# Designing a nanobody against a Caldisphaera lagunensis glycosyltransferase

The surface this nanobody covers is mostly helical, with a tyrosine, a proline, a leucine and an isoleucine set among polar and charged side chains. It belongs to a glycosyltransferase family A protein from Caldisphaera lagunensis.

Target sequence: MNNQFISVIVTAHNRKKYLPYALQSLEKQTLDKDKFEVIVVKNFEDQLSDKIIERNNWKNIVTEENNTLGEKLSLGIDESKGDIITFLEDDTYKPERLMYIYKSFQKIKT

Starting nanobody: QVQLVESGGGLVQAGGSLRLSCAASGSDYIILEMGWYRQAPGKQRELVAAIDYDGDTDYADSVKGRFTLSRDNAKNTVYLQMNSLKPEDTAVYYCNVYDTYQYWGQGTQVTVSS

Here is the predicted structure of the unmutated complex.
Amino acid sequence: MNNQFISVIVTAHNRKKYLPYALQSLEKQTLDKDKFEVIVVKNFEDQLSDKIIERNNWKNIVTEENNTLGEKLSLGIDESKGDIITFLEDDTYKPERLMYIYKSFQKIKT
Amino acid sequence: QVQLVESGGGLVQAGGSLRLSCAASGSDYIILEMGWYRQAPGKQRELVAAIDYDGDTDYADSVKGRFTLSRDNAKNTVYLQMNSLKPEDTAVYYCNVYDTYQYWGQGTQVTVSS
């Protein structure tokens, strides 16, 4: 099956500084947008991040302030529909990152 | 492609003031950081001041209290007010913006005479 779908789970905890950078790096991926989804799980409100999430119709899960990383990951995984799950926190993806992942799984034949 | 239009450089006497501006256009993204770097002859390019979308600023120690950085998010324009200028501030000043790539202006000369 050559029609893979990627779920990108973006977690953010108490530090809103990096989240807009991570989100915009996902906006500029070379992989077609119909090949991936983004699920954001954060324990804070952030107007700039929410603007980016909304304009892309990405999922936005806001948790309790004391939620753990493991709990955030579980929430993101539960909402995911992807055959491939990848994670992003406090970092950015290069524009070709999701295309590289997509093509790598296309080369792995069952 | 982001395009940067810099203005405001020139020649000024020590103790004087200049205001630099840089307008960014052509980005499909929110411009997350804007700022200024400078390079004097024979020296490496150094940060002068940077400002993020929320207005949080970072200044080089050598300019704190003399330079003020601000931005207008609606115009994607950053302003550097330079007061109490010293001959040591003489350099080419480069606008820098970040949306997911780094973009650099062509540079504007600031010359402070003693």
């Amino acid at each position: 099956m050559n029609n893979q779908f990627i779920s990108v789970i973006v977690t953010a905890h108490n530090r809103k500084k990096y989240l807009p950078y991570a989100l915009q790096s996902l906006e500029k991926q070379t992989l077609d947008k119909d090949k991936f989804e983004v699920i954001v799980v954060k324990n804070f409100e952030d107007q700039l991040s929410d603007k980016i999430i909304e304009r892309n119709n990405w999922k936005n899960i806001v948790t309790e302030e004391n939620n753990t990383l493991g709990e955030k990951l579980s929430l993101g995984i539960d909402e995911s529909k992807g055959d491939i799950i990848t994670f992003l926190e406090d970092d950015t993806y290069k524009p070709e990152r999701l295309m590289y992942i997509y093509k790598s799984f296309q080369k792995i034949k069952t | 492609q982001v395009q940067l239009v810099e203005s405001g450089g020139g020649l000024v006497q020590a103790g004087g003031s200049l205001r630099l501006s840089c307008a960014a256009s052509g980005s499909d993204y929110i411009i997350l950081e804007m700022g200024w770097y400078r390079q004097a002859p024979g020296k490496q390019r150094e940060l002068v001041a940077a400002i993020d979308y929320d207005g949080d600023t970072d200044y080089a120690d050598s300019v704190k209290g003399r330079f003020t950085l601000s931005r207008d998010n609606a115009k994607n324009t950053v302003y550097l007010q330079m007061n109490s200028l010293k001959p040591e501030d003489t350099a080419v000043y480069y606008c820098n913006v970040y949306d997911t790539y780094q973009y650099w202006g062509q540079g504007t000369q600031v010359t402070v005479s003693s």

All structures and binding effects here come from computation, not measurement. Residues are numbered sequentially along each chain, without an antibody numbering scheme. Each variant makes one change in a binding loop (CDR) of the running best nanobody and is compared with that design.

1. What does Thr100Val do in CDR3, where the threonine rests against target Gln24 and Lys28? Result: predicted binding is improved, and this becomes the running best. Valine keeps both contacts and adds a backbone hydrogen bond to Lys28, while binder Tyr101 eases off that lysine. The gain may reflect a small adjustment of the loop.

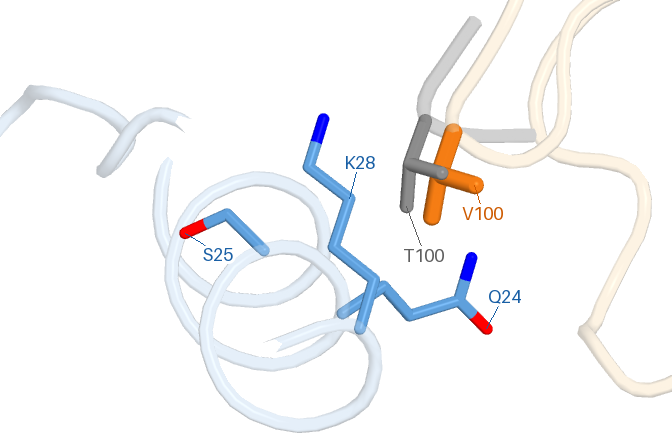
Thr100Val beside target Gln24, Ser25 and Lys28, with the old side chain gray, the new one orange and target residues blue. Only one of the repeated predictions is pictured each time, with dashes for its possible hydrogen bonds; the text counts only contacts that most of the models share.

2. How does Tyr98Ile fare, replacing a CDR3 ring that lies against target Tyr21? Result: predicted binding is essentially unchanged, so Tyr98 stays. Isoleucine also reaches Tyr21, suggesting that a ring is optional. At target Lys28, binder Asp99 gains a salt bridge while binder Val100 loses its hydrogen bond.

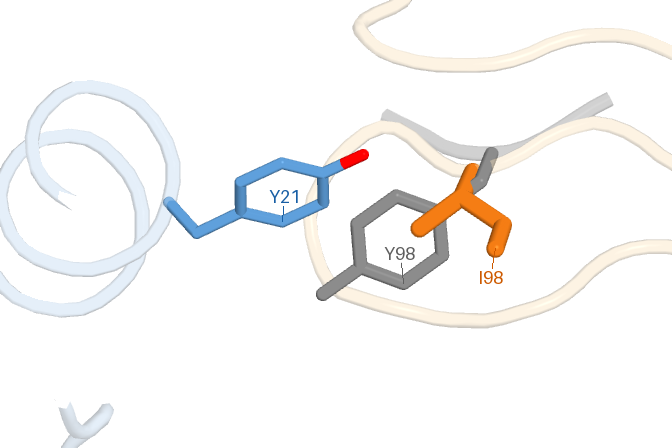
Tyr98Ile beside target Tyr21.

3. What about Val100Pro, at the contact with target Gln24 and Lys28? Result: the change is computed to be strongly unfavorable. No reliable bound arrangement emerges. Proline restricts the backbone and removes its amide hydrogen, which may distort CDR3.

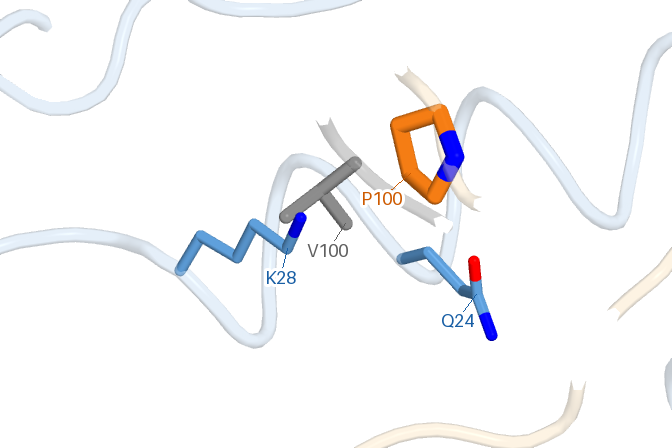
Val100Pro with target Gln24 and Lys28.

4. In CDR1, Tyr29 lies across target Gln24, Glu27 and Lys28. What follows from Tyr29Asn? Result: this variant badly underperforms in silico. Its position on the target is uncertain, perhaps because a short amide cannot cover the surface the ring did.

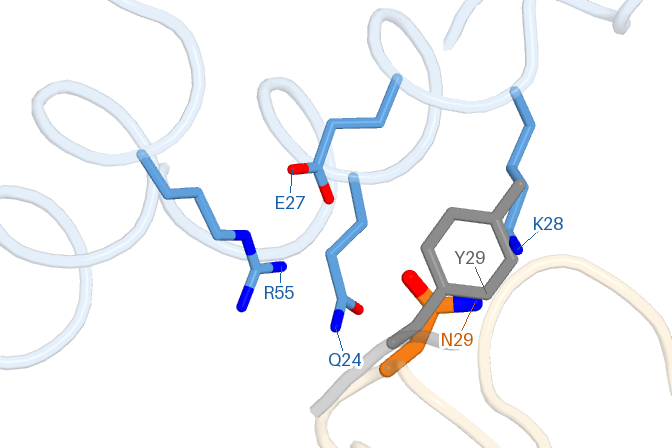
Tyr29Asn with target Gln24, Glu27, Lys28 and Arg55.

5. What happens when Tyr98Phe removes the hydroxyl from the ring touching target Tyr21? Result: the change is predicted to be harmless, but is not kept. Phenylalanine preserves the contact, so the hydroxyl appears dispensable. Elsewhere, binder Tyr29 loses touch with target Lys28.

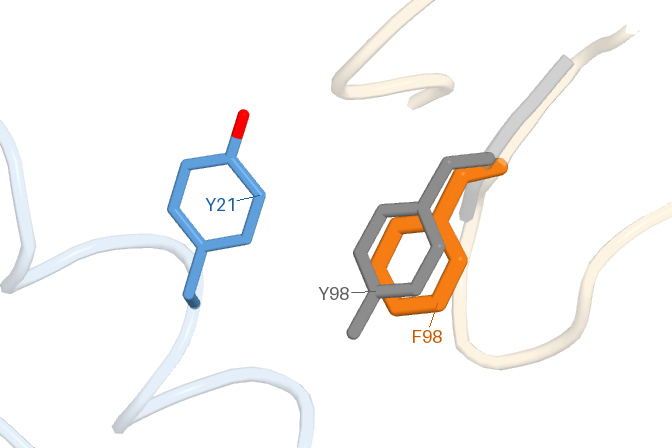
Tyr98Phe next to target Tyr21.

6. How does Tyr29Gly fare, deleting the side chain that spans target Gln24, Glu27 and Lys28? Result: predicted binding is sharply reduced. The nanobody cannot be placed with confidence. Glycine probably both sacrifices packing and loosens the loop.

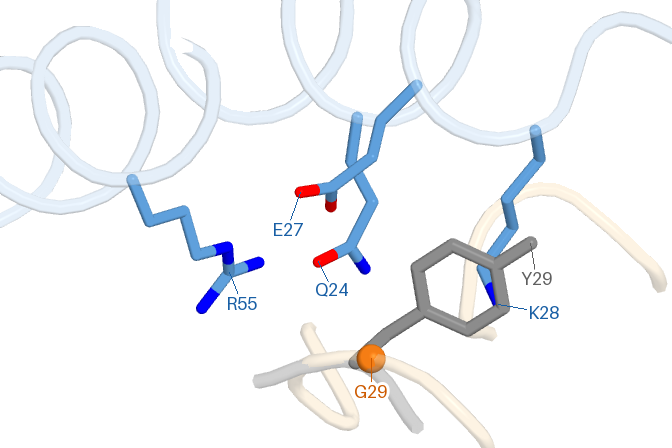
Tyr29Gly with target Gln24, Glu27, Lys28 and Arg55.

7. In CDR2, Tyr53 leans on target Leu48. What does Tyr53Asp do? Result: it is predicted to be very harmful. There is no dependable model of the complex, but a short, charged side chain is plausibly a poor partner for an oily leucine.

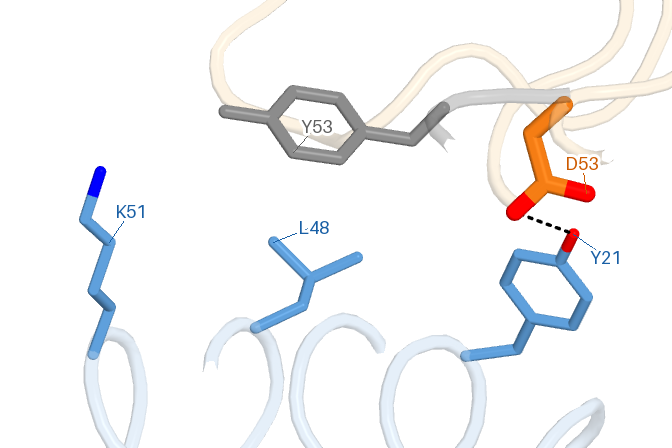
Tyr53Asp with target Tyr21, Leu48 and Lys51.

8. What comes of Gln102Glu, at a CDR3 position with no lasting target contact? Result: predicted binding is reduced. Glutamate makes no regular contact either, so the contacts leave the loss unexplained.

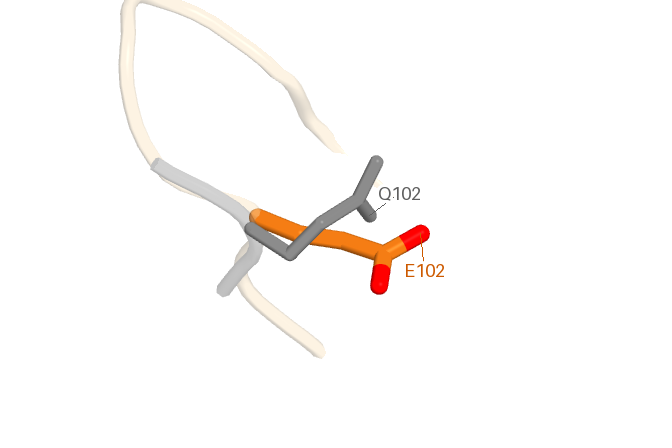
Gln102Glu, with no target residue near enough to draw.

9. What comes of Tyr101Glu, where the CDR3 tyrosine only grazes target Lys28 and Pro95? Result: the variant outperforms the running best in silico and replaces it. Glutamate has no consistent partner. Attraction to the target's lysines is conceivable, but the contacts do not explain the gain.

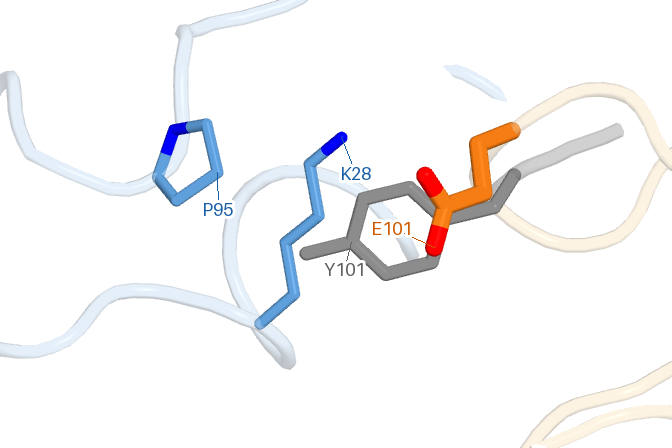
Tyr101Glu with target Lys28 and Pro95.

10. How does Tyr29Lys do, putting a positive charge where the ring meets target Gln24, Glu27 and Lys28? Result: it is computed to be highly unfavorable. No clear binding geometry is found. Lysine could in principle pair with Glu27, but it lacks a flat face and may be repelled by Lys28.

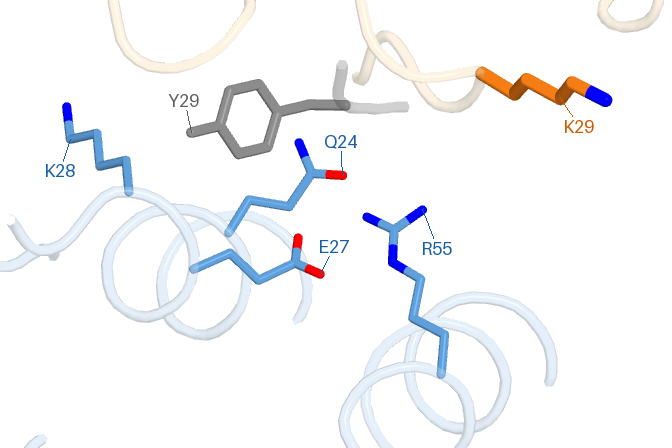
Tyr29Lys, overlaid on the earlier design's pose, with target Gln24, Glu27, Lys28 and Arg55.

11. Leu32 in CDR1 nestles against target Pro20, Tyr21 and Gln24. What is the effect of Leu32Trp? Result: predicted binding is greatly reduced. The modelled complex is unreliable, possibly because tryptophan is too bulky for this space.

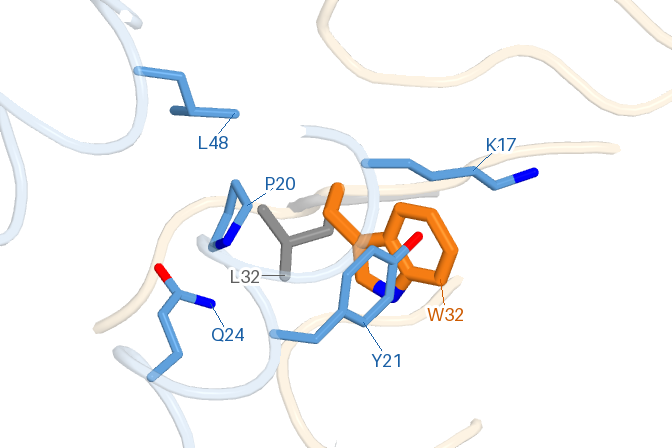
Leu32Trp, overlaid on the earlier design's pose, near target Pro20, Tyr21 and Gln24.

12. What if Tyr29Val swaps the ring on target Gln24, Glu27 and Lys28 for a small hydrophobic group? Result: the variant underperforms in silico. Valine merely brushes target Arg55, and the interface shifts. Binder Asp28 and Leu32 pick up target Arg55 and Leu48, while binder Tyr98 leaves target Tyr21 and binder Asp99 loses its hydrogen bond to target Gln24. The ring may therefore help position the whole nanobody.

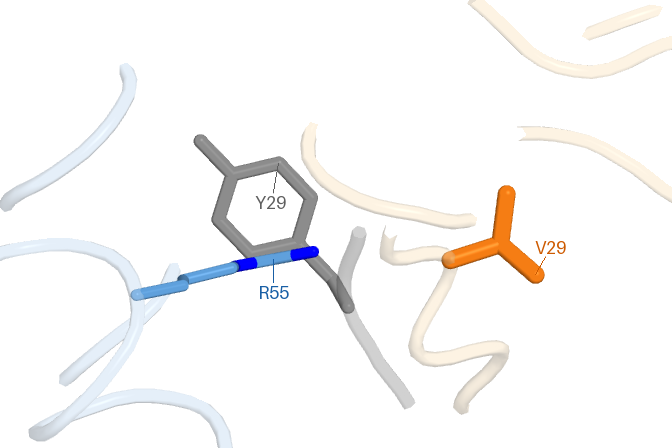
Tyr29Val near target Arg55, with the old binder overlaid on the new pose.

13. Asp54 in CDR2 sits near another negative charge, target Asp46. What does Asp54Tyr do? Result: the change is computed to be favorable and is carried forward. Tyrosine lies against target Lys16, Asp46 and Leu48 and hydrogen bonds to Asp46. It likely replaces repulsion with useful packing.

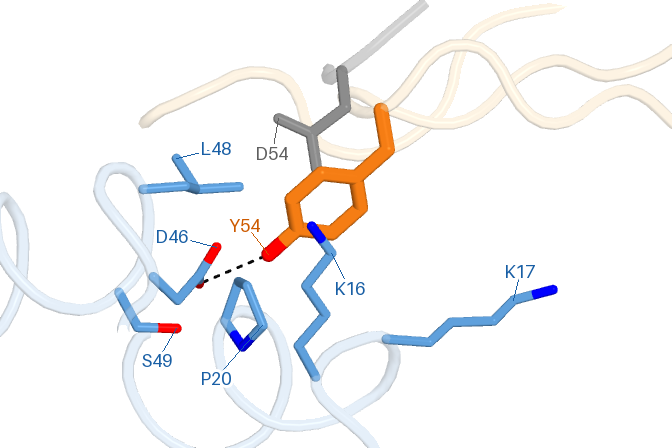
Asp54Tyr near target Lys16, Asp46 and Leu48.

14. Ile30 in CDR1 touches target Leu48 and Ile52, and its backbone hydrogen bonds to target Gln24. How does Ile30Ser fare? Result: it is predicted to be severely harmful. Serine keeps the backbone bond and adds a hydrogen bond to target Arg55, which also forms a salt bridge with binder Asp28. However, the isoleucine's hydrophobic contacts vanish, and binder Tyr29 loses its packing. The new polar links apparently cannot compensate.

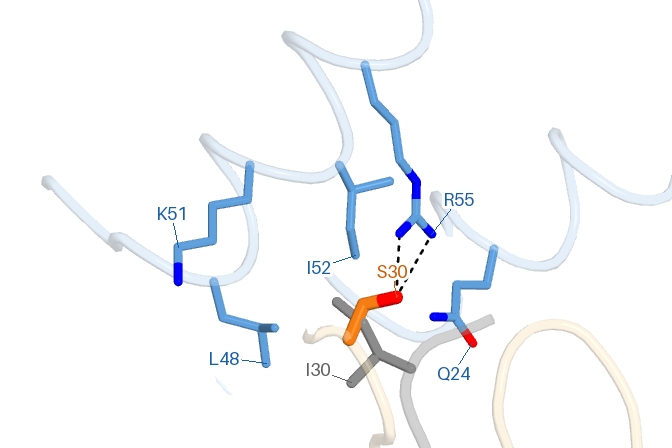
Ile30Ser near target Gln24, Leu48, Ile52 and Arg55.

15. What if Tyr54Lys offers target Asp46 an opposite charge, replacing the ring that bonds to it and touches target Lys16 and Leu48? Result: predicted binding is steeply reduced. Lysine hardly meets Asp46, and the ring's contacts are gone. Packing and hydrogen bonding seem to matter more here than charge.

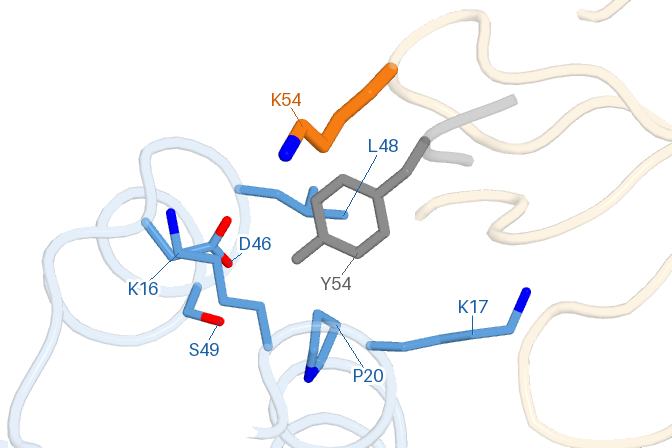
Tyr54Lys near target Lys16, Asp46 and Leu48.

16. Glu33 in CDR1 hydrogen bonds to target Tyr21. What does the charge reversal Glu33Arg do? Result: it is computed to be roughly neutral, and Glu33 stays. Arginine only skims Tyr21, suggesting that the bond contributes little. Binder Tyr54 gains contact with target Lys17, while binder Tyr29 loses target Lys28.

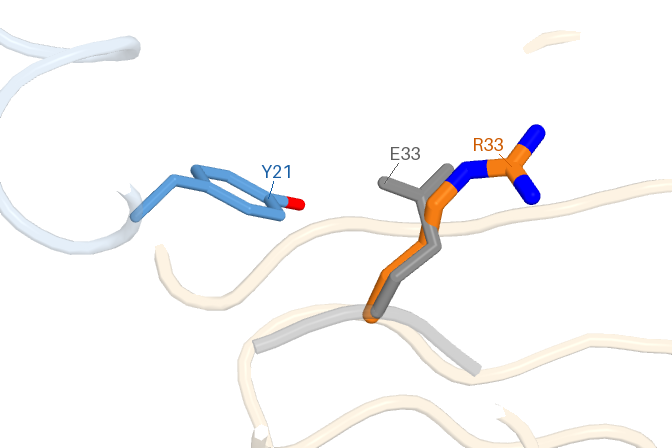
Glu33Arg beside target Tyr21.

17. How does Leu32Val fare, shortening the side chain against target Pro20, Tyr21 and Gln24? Result: in silico, it underperforms by a wide margin. Valine keeps only Tyr21. Taken with the tryptophan variant, this suggests a space closely matched to leucine.

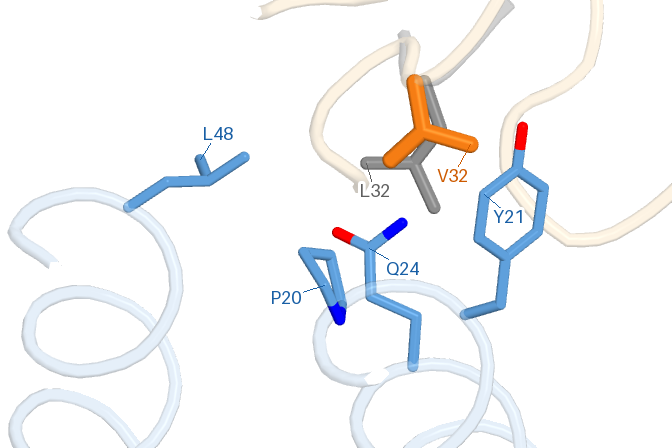
Leu32Val near target Pro20, Tyr21 and Gln24.

18. What about Asp28Ser, where the CDR1 aspartate has only glancing contact with target Arg55? Result: predicted binding is about the same, and Asp28 remains. Serine is just as peripheral, which probably explains the tolerance, although binder Tyr29 slips off target Lys28.

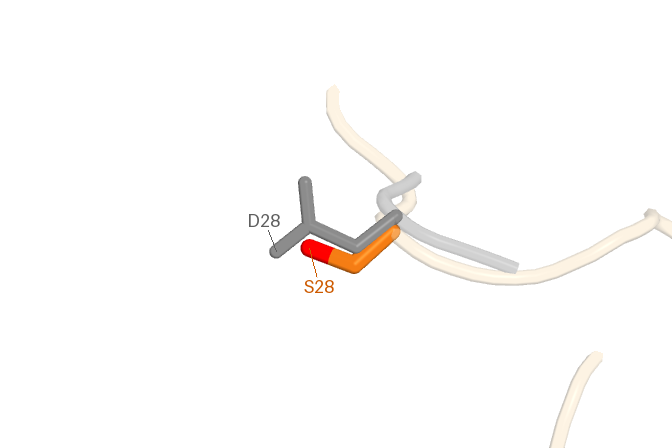
Asp28Ser, with no target residue near enough to draw.

19. What happens when Val100Thr restores the original residue against target Gln24 and Lys28? Result: the reversal is predicted to be harmless, and the running best keeps valine. The two similarly shaped residues make the same contacts. Valine's backbone bond to Lys28 is already absent in the running best, so its earlier advantage may depend on the surrounding sequence.

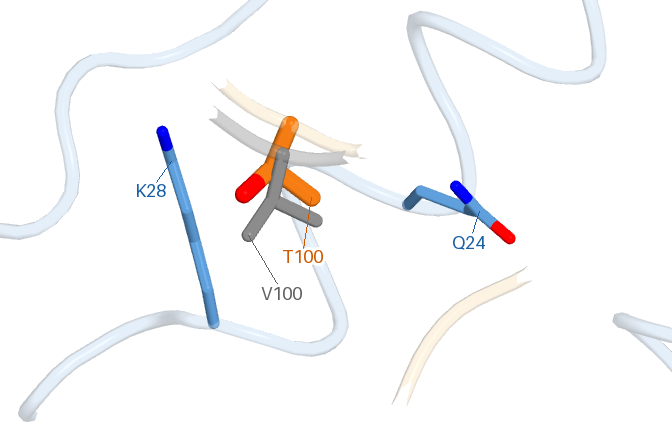
Val100Thr with target Gln24 and Lys28.

The best design overall combines Thr100Val, Tyr101Glu and Asp54Tyr. Its predicted binding is greatly improved over the start, and its interface is modelled with confidence.

Final nanobody: QVQLVESGGGLVQAGGSLRLSCAASGSDYIILEMGWYRQAPGKQRELVAAIDYYGDTDYADSVKGRFTLSRDNAKNTVYLQMNSLKPEDTAVYYCNVYDVEQYWGQGTQVTVSS

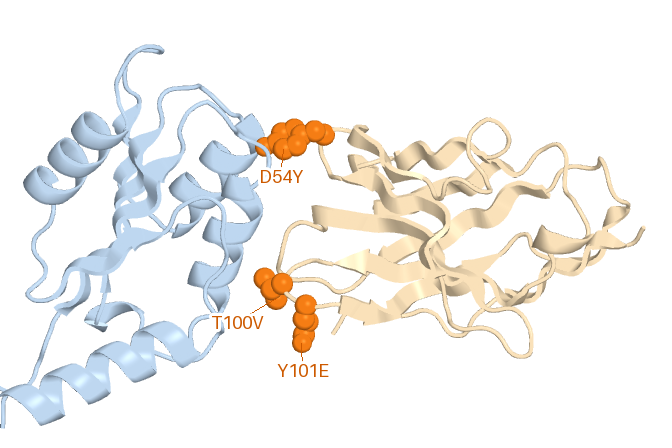
The final complex, with the target pale blue, the binder pale orange and the changed side chains as orange spheres.

For this target, the predictions favor well-fitted aromatic and hydrophobic side chains in CDR1 and CDR2. In CDR1, that means Tyr29 across target Gln24, Glu27 and Lys28, Ile30 on target Leu48 and Ile52, and Leu32 against target Pro20, Tyr21 and Gln24. In CDR2, it means Tyr53 on target Leu48, with Tyr54 both packing and hydrogen bonding at target Asp46.

Other binder positions look more permissive: 98 accepts tyrosine, phenylalanine or isoleucine, 100 takes valine or threonine in the final design, 28 tolerates serine and 33 tolerates arginine. Glutamate is favored at 101 but disfavored at 102, for unclear reasons. The predictions argue against losing the ring at 29, resizing 32, putting serine at 30, aspartate at 53 or either charge at 54, and introducing proline at 100.